Side-chain requirements of an antibody Fv directed at an Arachis cystatin domain-containing protein

The site on this Arachis cystatin domain-containing protein posed a problem of mixed chemistry. Its strands placed lysines among valine, leucine and phenylalanine side chains, with polar loops nearby, so a binder had to cover hydrophobic surface without leaving buried polar groups unpaired. All structures and changes in binding described here came from computation rather than measurement.

Target sequence: MRREYYVFCLLFALFITATMASHKEASGGLIADGLNPIKNLNDPHVVDIAQFAVTEHNKQSAAHLKLVKINNGYTQVVSGGINYSLLLSTFGGLSSRYEAIVFENNSQNSRKLISFRPLHD

Starting Fv: VH: QVQLQQSGPRLVRPSQTLSLTCAISGDSSSGSRFFVSWIRQSPSRGLEWLGRTLHDDPWWDDYAVSVKSRITVNPDTSRNQFTLQLNSVTPEDTALYYCARQDADSERLSEVFDYWGQGTLVTVSS VL: QSALTQPASVSGSPGQSITISCTGTSSDVGKLASVSWYQQHPDKAPKVLLYEVSKRPSGVSSRFSGSKSGNTASLTISGLQAEDQADYHCSSFVVNYGIVFGGGTKLTVL

Backbone model:
Amino acid sequence: MRREYYVFCLLFALFITATMASHKEASGGLIADGLNPIKNLNDPHVVDIAQFAVTEHNKQSAAHLKLVKINNGYTQVVSGGINYSLLLSTFGGLSSRYEAIVFENNSQNSRKLISFRPLHD
Amino acid sequence: QVQLQQSGPRLVRPSQTLSLTCAISGDSSSGSRFFVSWIRQSPSRGLEWLGRTLHDDPWWDDYAVSVKSRITVNPDTSRNQFTLQLNSVTPEDTALYYCARQDADSERLSEVFDYWGQGTLVTVSS
Amino acid sequence: QSALTQPASVSGSPGQSITISCTGTSSDVGKLASVSWYQQHPDKAPKVLLYEVSKRPSGVSSRFSGSKSGNTASLTISGLQAEDQADYHCSSFVVNYGIVFGGGTKLTVL
Repeated sequence: MRREYYVFCLLFALFITATMASHKEASGGLIADGLNPIKNLNDPHVVDIAQFAVTEHNKQSAAHLKLVKINNGYTQVVSGGINYSLLLSTFGGLSSRYEAIVFENNSQNSRKLISFRPLHD
Repeated sequence: QVQLQQSGPRLVRPSQTLSLTCAISGDSSSGSRFFVSWIRQSPSRGLEWLGRTLHDDPWWDDYAVSVKSRITVNPDTSRNQFTLQLNSVTPEDTALYYCARQDADSERLSEVFDYWGQGTLVTVSS
Repeated sequence: QSALTQPASVSGSPGQSITISCTGTSSDVGKLASVSWYQQHPDKAPKVLLYEVSKRPSGVSSRFSGSKSGNTASLTISGLQAEDQADYHCSSFVVNYGIVFGGGTKLTVL
């Protein structure tokens, strides 16, 4: 459990750093760190984002994953909305752990699955 | 035919550890994966799920928030046994305790507790 | 304070249909995407009646049916019989929390 959290934090930080380097000018340089830990992973909105990620992944990949738990997550303000970066536990896949990134626009009426990838045990 | 047989003490003193065992028979060669859950029942709280373990993979161990700091569910796959340990009990832990099996196989995650133990009434009292 | 609310009791006469509700009481329970129902006679362990809202395991009478609308699931028992007198429990899987049960409903057959 702790190894996976540590690995998630490292990989997530590396990915966000690279993404932020390319998008800093678009977001107006807002918050150099840009990563806000999600304090309440049980927030219905956060759960809905996670479920959207799993549902979209299943649709795109003809997979049958079921969301079990949100183990950790961060938000990042970006141009036009917010990125949710989530560590998920699931049933039904080749892995039990996934990183999902979901963009939600400022009006909260549009979402896009940016990334959904397995994490290694 | 799958059967779950429970054993353990019926009386536990406050601050001690409640320890219950669930032995599963009739399912040694199915190849199916399953969870074993512990569920308790009291007049004031109704049915309360406490936690689960997958019989061959502890990665799936999970516990209810209300007991998470005090509970362990341990499988012994060599003996088809599962043990509930609940530490630091109080009279509020007095309940009828069940173990129950939940199918975890390729038919998708099922929330069905298809086989239940007979129940063990545990009283926590001085 | 259960995250799933059921009426404490319902009653009906033989041959009638009755419905028991199960309502998510907060945003924690969400949409009730997966709901199960259990029947429990006195001094017996619960027995599954329905899962995934409306699916019936083998050996369960077709008199038991389930549905969902919004955040409320319903168990309907048609052609009520004396042996249907029991406690009925709903449950749902809740992401991050695991499995939660409703408070239970005592059905009395008059």

Residues were numbered sequentially along each chain, with the binder's marked VH or VL. In the starting model, VH F35 and W60 lay against target F91, while VH W60 and VL F93 covered target V68. Further along CDR-L3, VL V95, N96 and Y97 met a patch that included target N42, V47 and L67. Each variant was made from the best design so far and compared with it.

VH S106→D gave a predicted gain and was carried forward. Neither side chain at this CDR-H3 position held a lasting contact with the target. Elsewhere, VH E111 acquired a salt bridge to target K66 and VH W59 reached target L87, suggesting an indirect effect, perhaps through loop conformation.

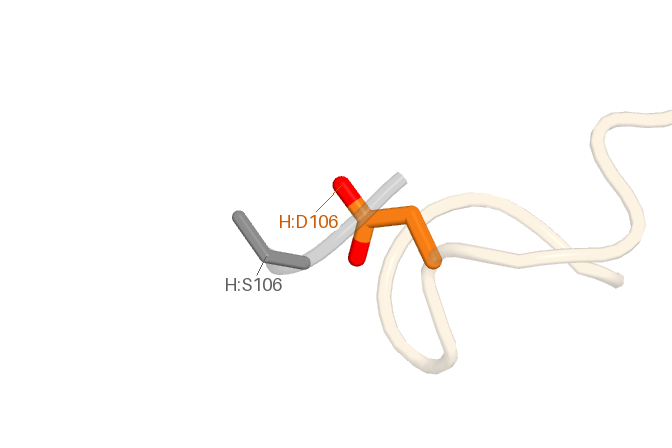
VH S106→D, with the old side chain gray and the new one orange; target residues, blue in close-ups, are too distant to appear. In every panel, a dashed line is a polar contact in that particular model; only those that persist from model to model count as bonds in the text.

VL N96→S caused a large predicted loss and was discarded. The asparagine had hydrogen-bonded to target N42 and to the backbone of target L41 and I70, while its own backbone paired with that of target V68. The variant could not be placed reliably on the target. Serine was probably too short, and had too few bonding groups, to replace the amide.

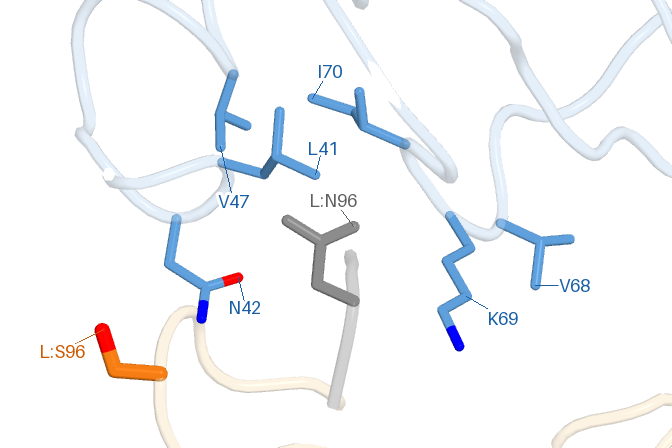
VL N96→S, overlaid on the earlier pose, near target L41, N42, V68 and I70.

With VH E111→A/VL V95→I, predicted affinity was much lower, and neither substitution was kept. The glutamate had paired with target K66, and the valine had rested against target V47 and L67. No dependable binding geometry emerged. Loss of the charge, crowding by isoleucine or both could have been responsible.

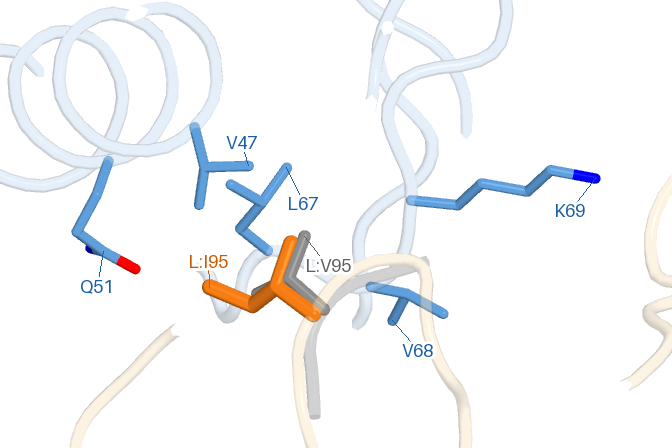
VL V95→I beside target V47, Q51 and L67.

VH A104→F left predicted affinity essentially unchanged, so alanine stayed. Phenylalanine turned a glancing contact with target F91 into proper packing, and VH W59 picked up target F8. The added hydrophobic contact brought no evident benefit.

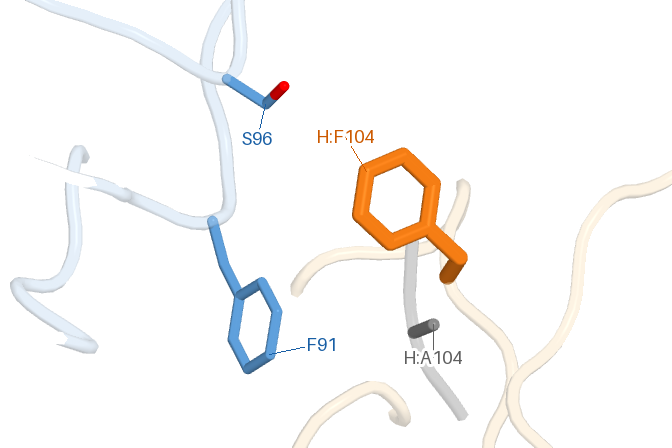
VH A104→F with target F91 and S96.

VH D57→Y was computed to be neutral and was not adopted. This CDR-H2 residue exchanged a salt bridge with target R97 for packing against target S96. VH W59 lost contacts, whereas VH E107 and VL N96 gained packing on target K66 and K69, respectively. These changes may have offset one another.

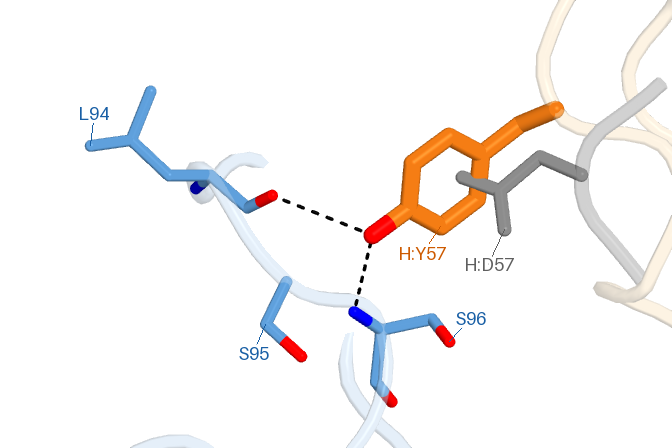
VH D57→Y near target L94, S95 and S96, with the earlier binder overlaid on the new pose.

The pair VL V95→W/N96→Y was computed to be strongly unfavorable and was dropped. The model gave no trustworthy complex. Two bulky rings had replaced the compact contact with target V47 and L67 and the amide bonded to target L41, N42 and I70. Crowding and lost hydrogen bonds were both plausible, but their shares could not be separated.

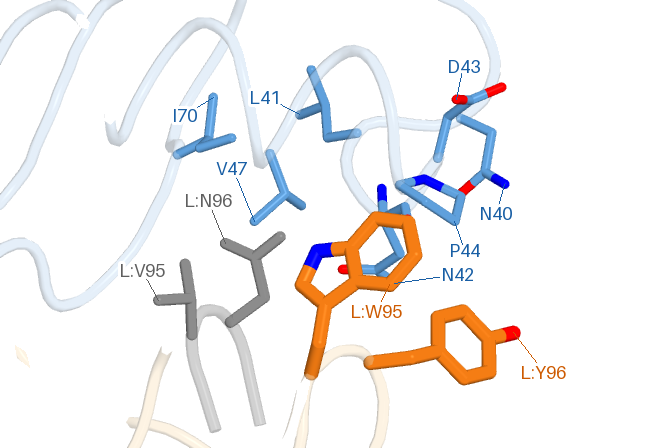
VL V95→W/N96→Y, superimposed on the earlier pose, among target L41, N42, P44, V47 and I70.

VL V95→K on its own produced a large predicted loss, and valine was retained. The binding mode again became uncertain. Lysine put a long, charged side chain where valine had met target V47 and L67, a hydrophobic surface unlikely to repay the cost of stripping water from a charge.

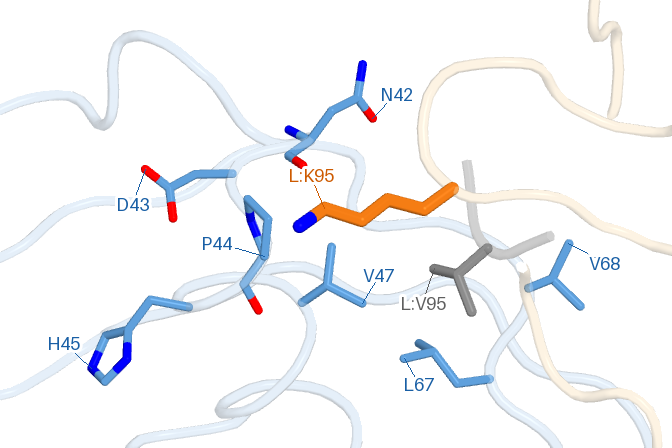
VL V95→K, placed on the earlier pose, near target P44, V47 and L67.

For VH S110→L, predicted affinity was about the same, and the substitution was set aside. Serine already lay against target F91; leucine kept that contact and also reached target K66. As at VH 104, a larger hydrophobic group in this part of CDR-H3 was tolerated without reward.

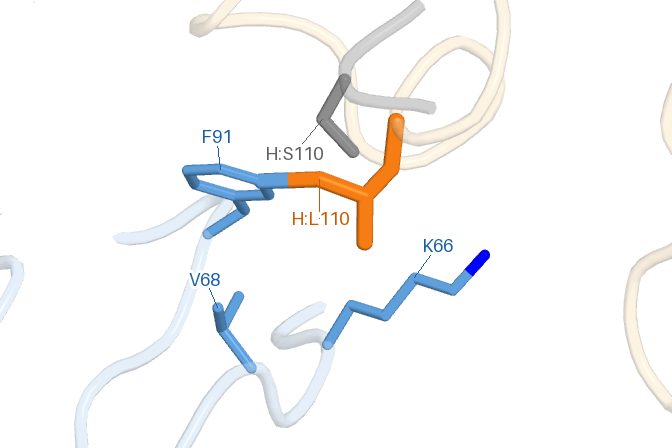
VH S110→L with target K66, V68 and F91.

VL Y97→S brought neither a clear predicted gain nor a loss, and tyrosine remained. The ring had leaned on target N42, whereas serine had no persistent partner. That packing therefore seemed to contribute little, in contrast to the interactions of neighboring VL N96.

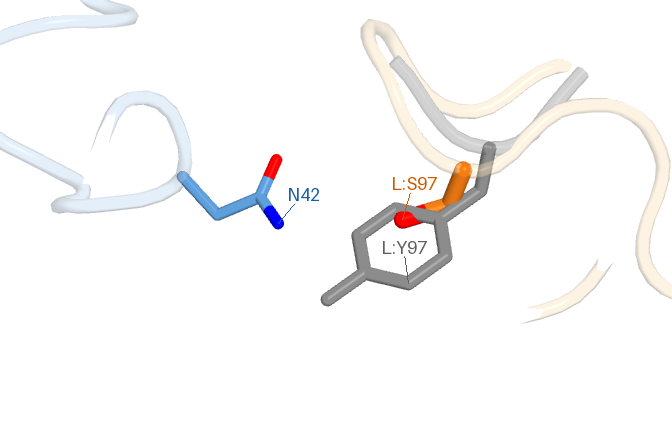
VL Y97→S beside target N42.

VH E111→K/VL V95→M lowered predicted affinity sharply and was rejected. No reliable complex was obtained. Lysine replaced the acidic partner of target K66 with a like charge, and methionine lengthened the side chain facing target V47 and L67. Either could have disrupted the fit.

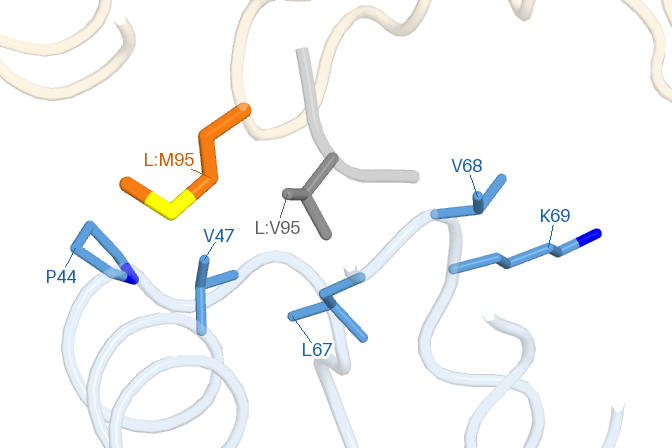
VL V95→M, overlaid on the earlier pose, with target P44, V47 and L67.

VH E107→Y was computed to be highly unfavorable, so glutamate was kept. It had touched target H64 and F91, but tyrosine held only H64. The salt bridge from VH D57 to target R97 also disappeared, as did packing of VH W59 on target N71 and L87. The ring may have unsettled CDR-H3, and removing an acid near target K66 may have added to the cost.

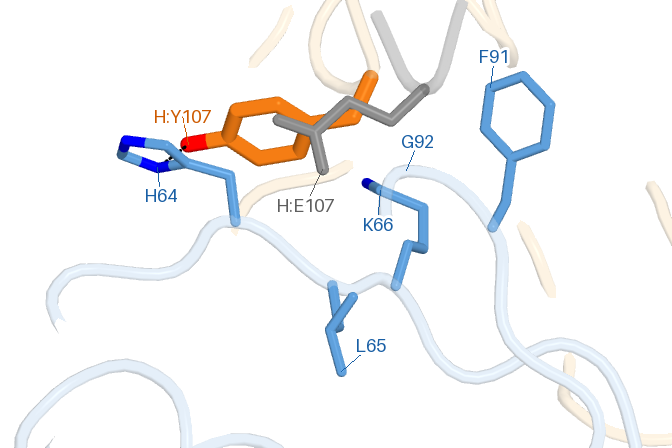
VH E107→Y near target H64, K66 and F91.

After VH W59→N, predicted affinity was higher, and this variant became the best design so far. The CDR-H2 tryptophan had contacted target N71, L87 and R97 and hydrogen-bonded to target S89, while asparagine made no stable contact. The salt bridges from VH D57 and D62 to target R97 and K69 were lost too. In exchange, VH W60 hydrogen-bonded to the backbone of target T90, and VH E107 and VL N96 settled against target K66 and K69. Removing the bulky ring possibly let these residues seat more closely.

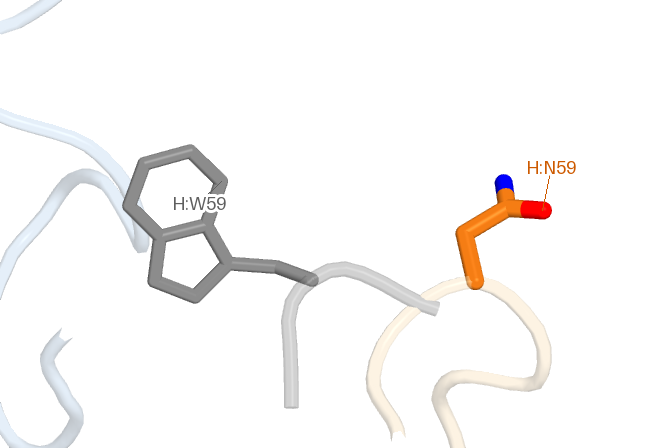
VH W59→N, with the earlier binder superimposed on the new pose and no target residue near enough to draw.

VL F93→Y led to a predicted loss and was not kept. Phenylalanine had covered target K66 and V68. Tyrosine stayed on V68 and hydrogen-bonded to its backbone, but no longer met K66. The new bond apparently did not compensate for the lost packing or for desolvating a hydroxyl.

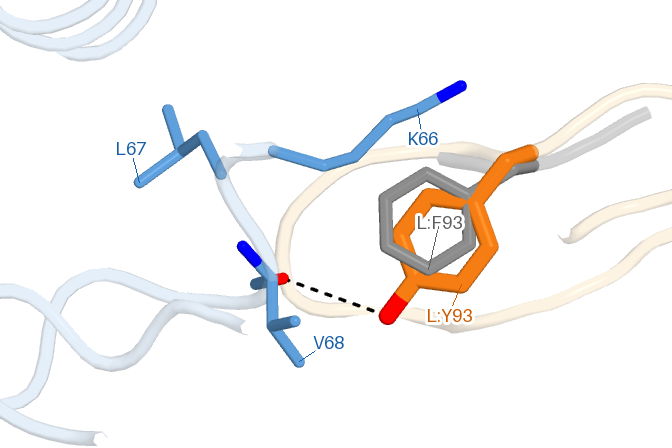
VL F93→Y with target K66, L67 and V68.

VH H55→N/E111→D was computed to be favorable, and both substitutions were carried forward. VH 55, in CDR-H2, had no consistent target contact before or after, and aspartate at VH 111 preserved the salt bridge to target K66. The shorter acid might have held that bridge with less flexibility, but the contacts did not explain the gain, and neither substitution was tested alone.

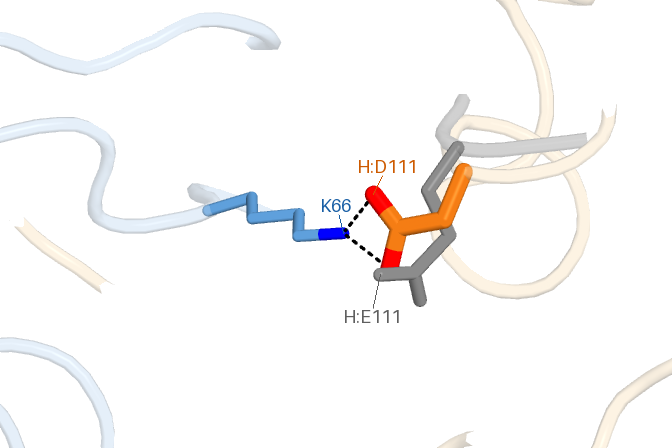
VH E111→D beside target K66.

VH D111→N resulted in a large predicted loss, and aspartate was retained. The amide, almost the same size but uncharged, lost the salt bridge to target K66, and the Fv shifted. VH W60 gave up its hydrogen bond to target T90 and its packing on target F91, while new contacts formed, including VH R52 with target F91. This single substitution was the clearest evidence that the negative charge mattered.

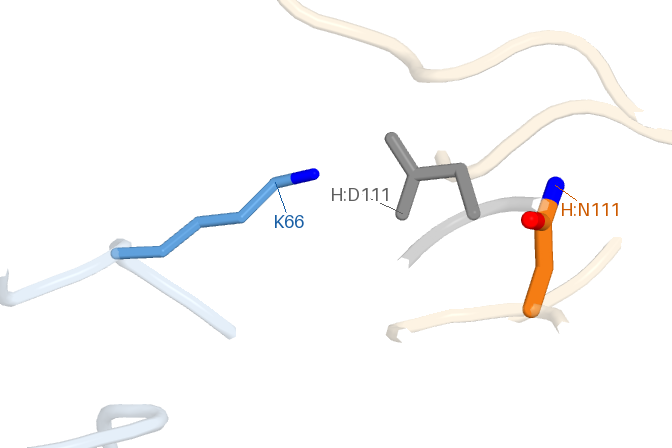
VH D111→N beside target K66.

The best design overall carried VH H55→N/W59→N/S106→D/E111→D, with VL unchanged. Its predicted affinity was much higher than that of the starting Fv, and its interface was modelled with confidence.

Final Fv: VH: QVQLQQSGPRLVRPSQTLSLTCAISGDSSSGSRFFVSWIRQSPSRGLEWLGRTLNDDPNWDDYAVSVKSRITVNPDTSRNQFTLQLNSVTPEDTALYYCARQDADDERLSDVFDYWGQGTLVTVSS VL: QSALTQPASVSGSPGQSITISCTGTSSDVGKLASVSWYQQHPDKAPKVLLYEVSKRPSGVSSRFSGSKSGNTASLTISGLQAEDQADYHCSSFVVNYGIVFGGGTKLTVL

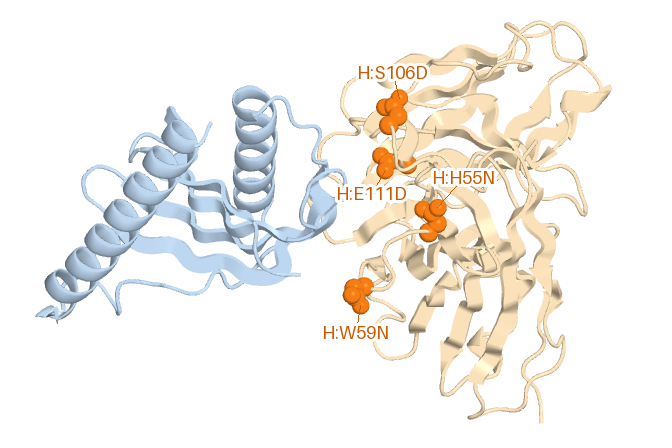
The final complex, with the target pale blue, the binder pale orange and the substituted side chains as orange spheres.

The predictions favored a binder centered on the target strand from K66 to I70 and on target F91. CDR-L3 was best served by asparagine at VL 96 for hydrogen bonds to the target backbone and N42, a compact valine at VL 95 against target V47 and L67, and phenylalanine at VL 93 over target K66 and V68. In VH, the preferred arrangement was an acid at 111 paired with target K66, glutamate at 107 beside it, and the aromatic F35 and W60 against target F91. Aspartate at VH 106 and asparagine at VH 59 appeared to help indirectly.

The predictions argued against neutralizing VH 111, shortening VL 96, placing lysine at VL 95, or introducing tyrosine at VH 107 or VL 93. Extra hydrophobic bulk at VH 104 or 110 offered no predicted gain, and the ring at VL 97 seemed dispensable. Matching charge and hydrogen bonding along the target strand appeared to matter more than adding contacts around it.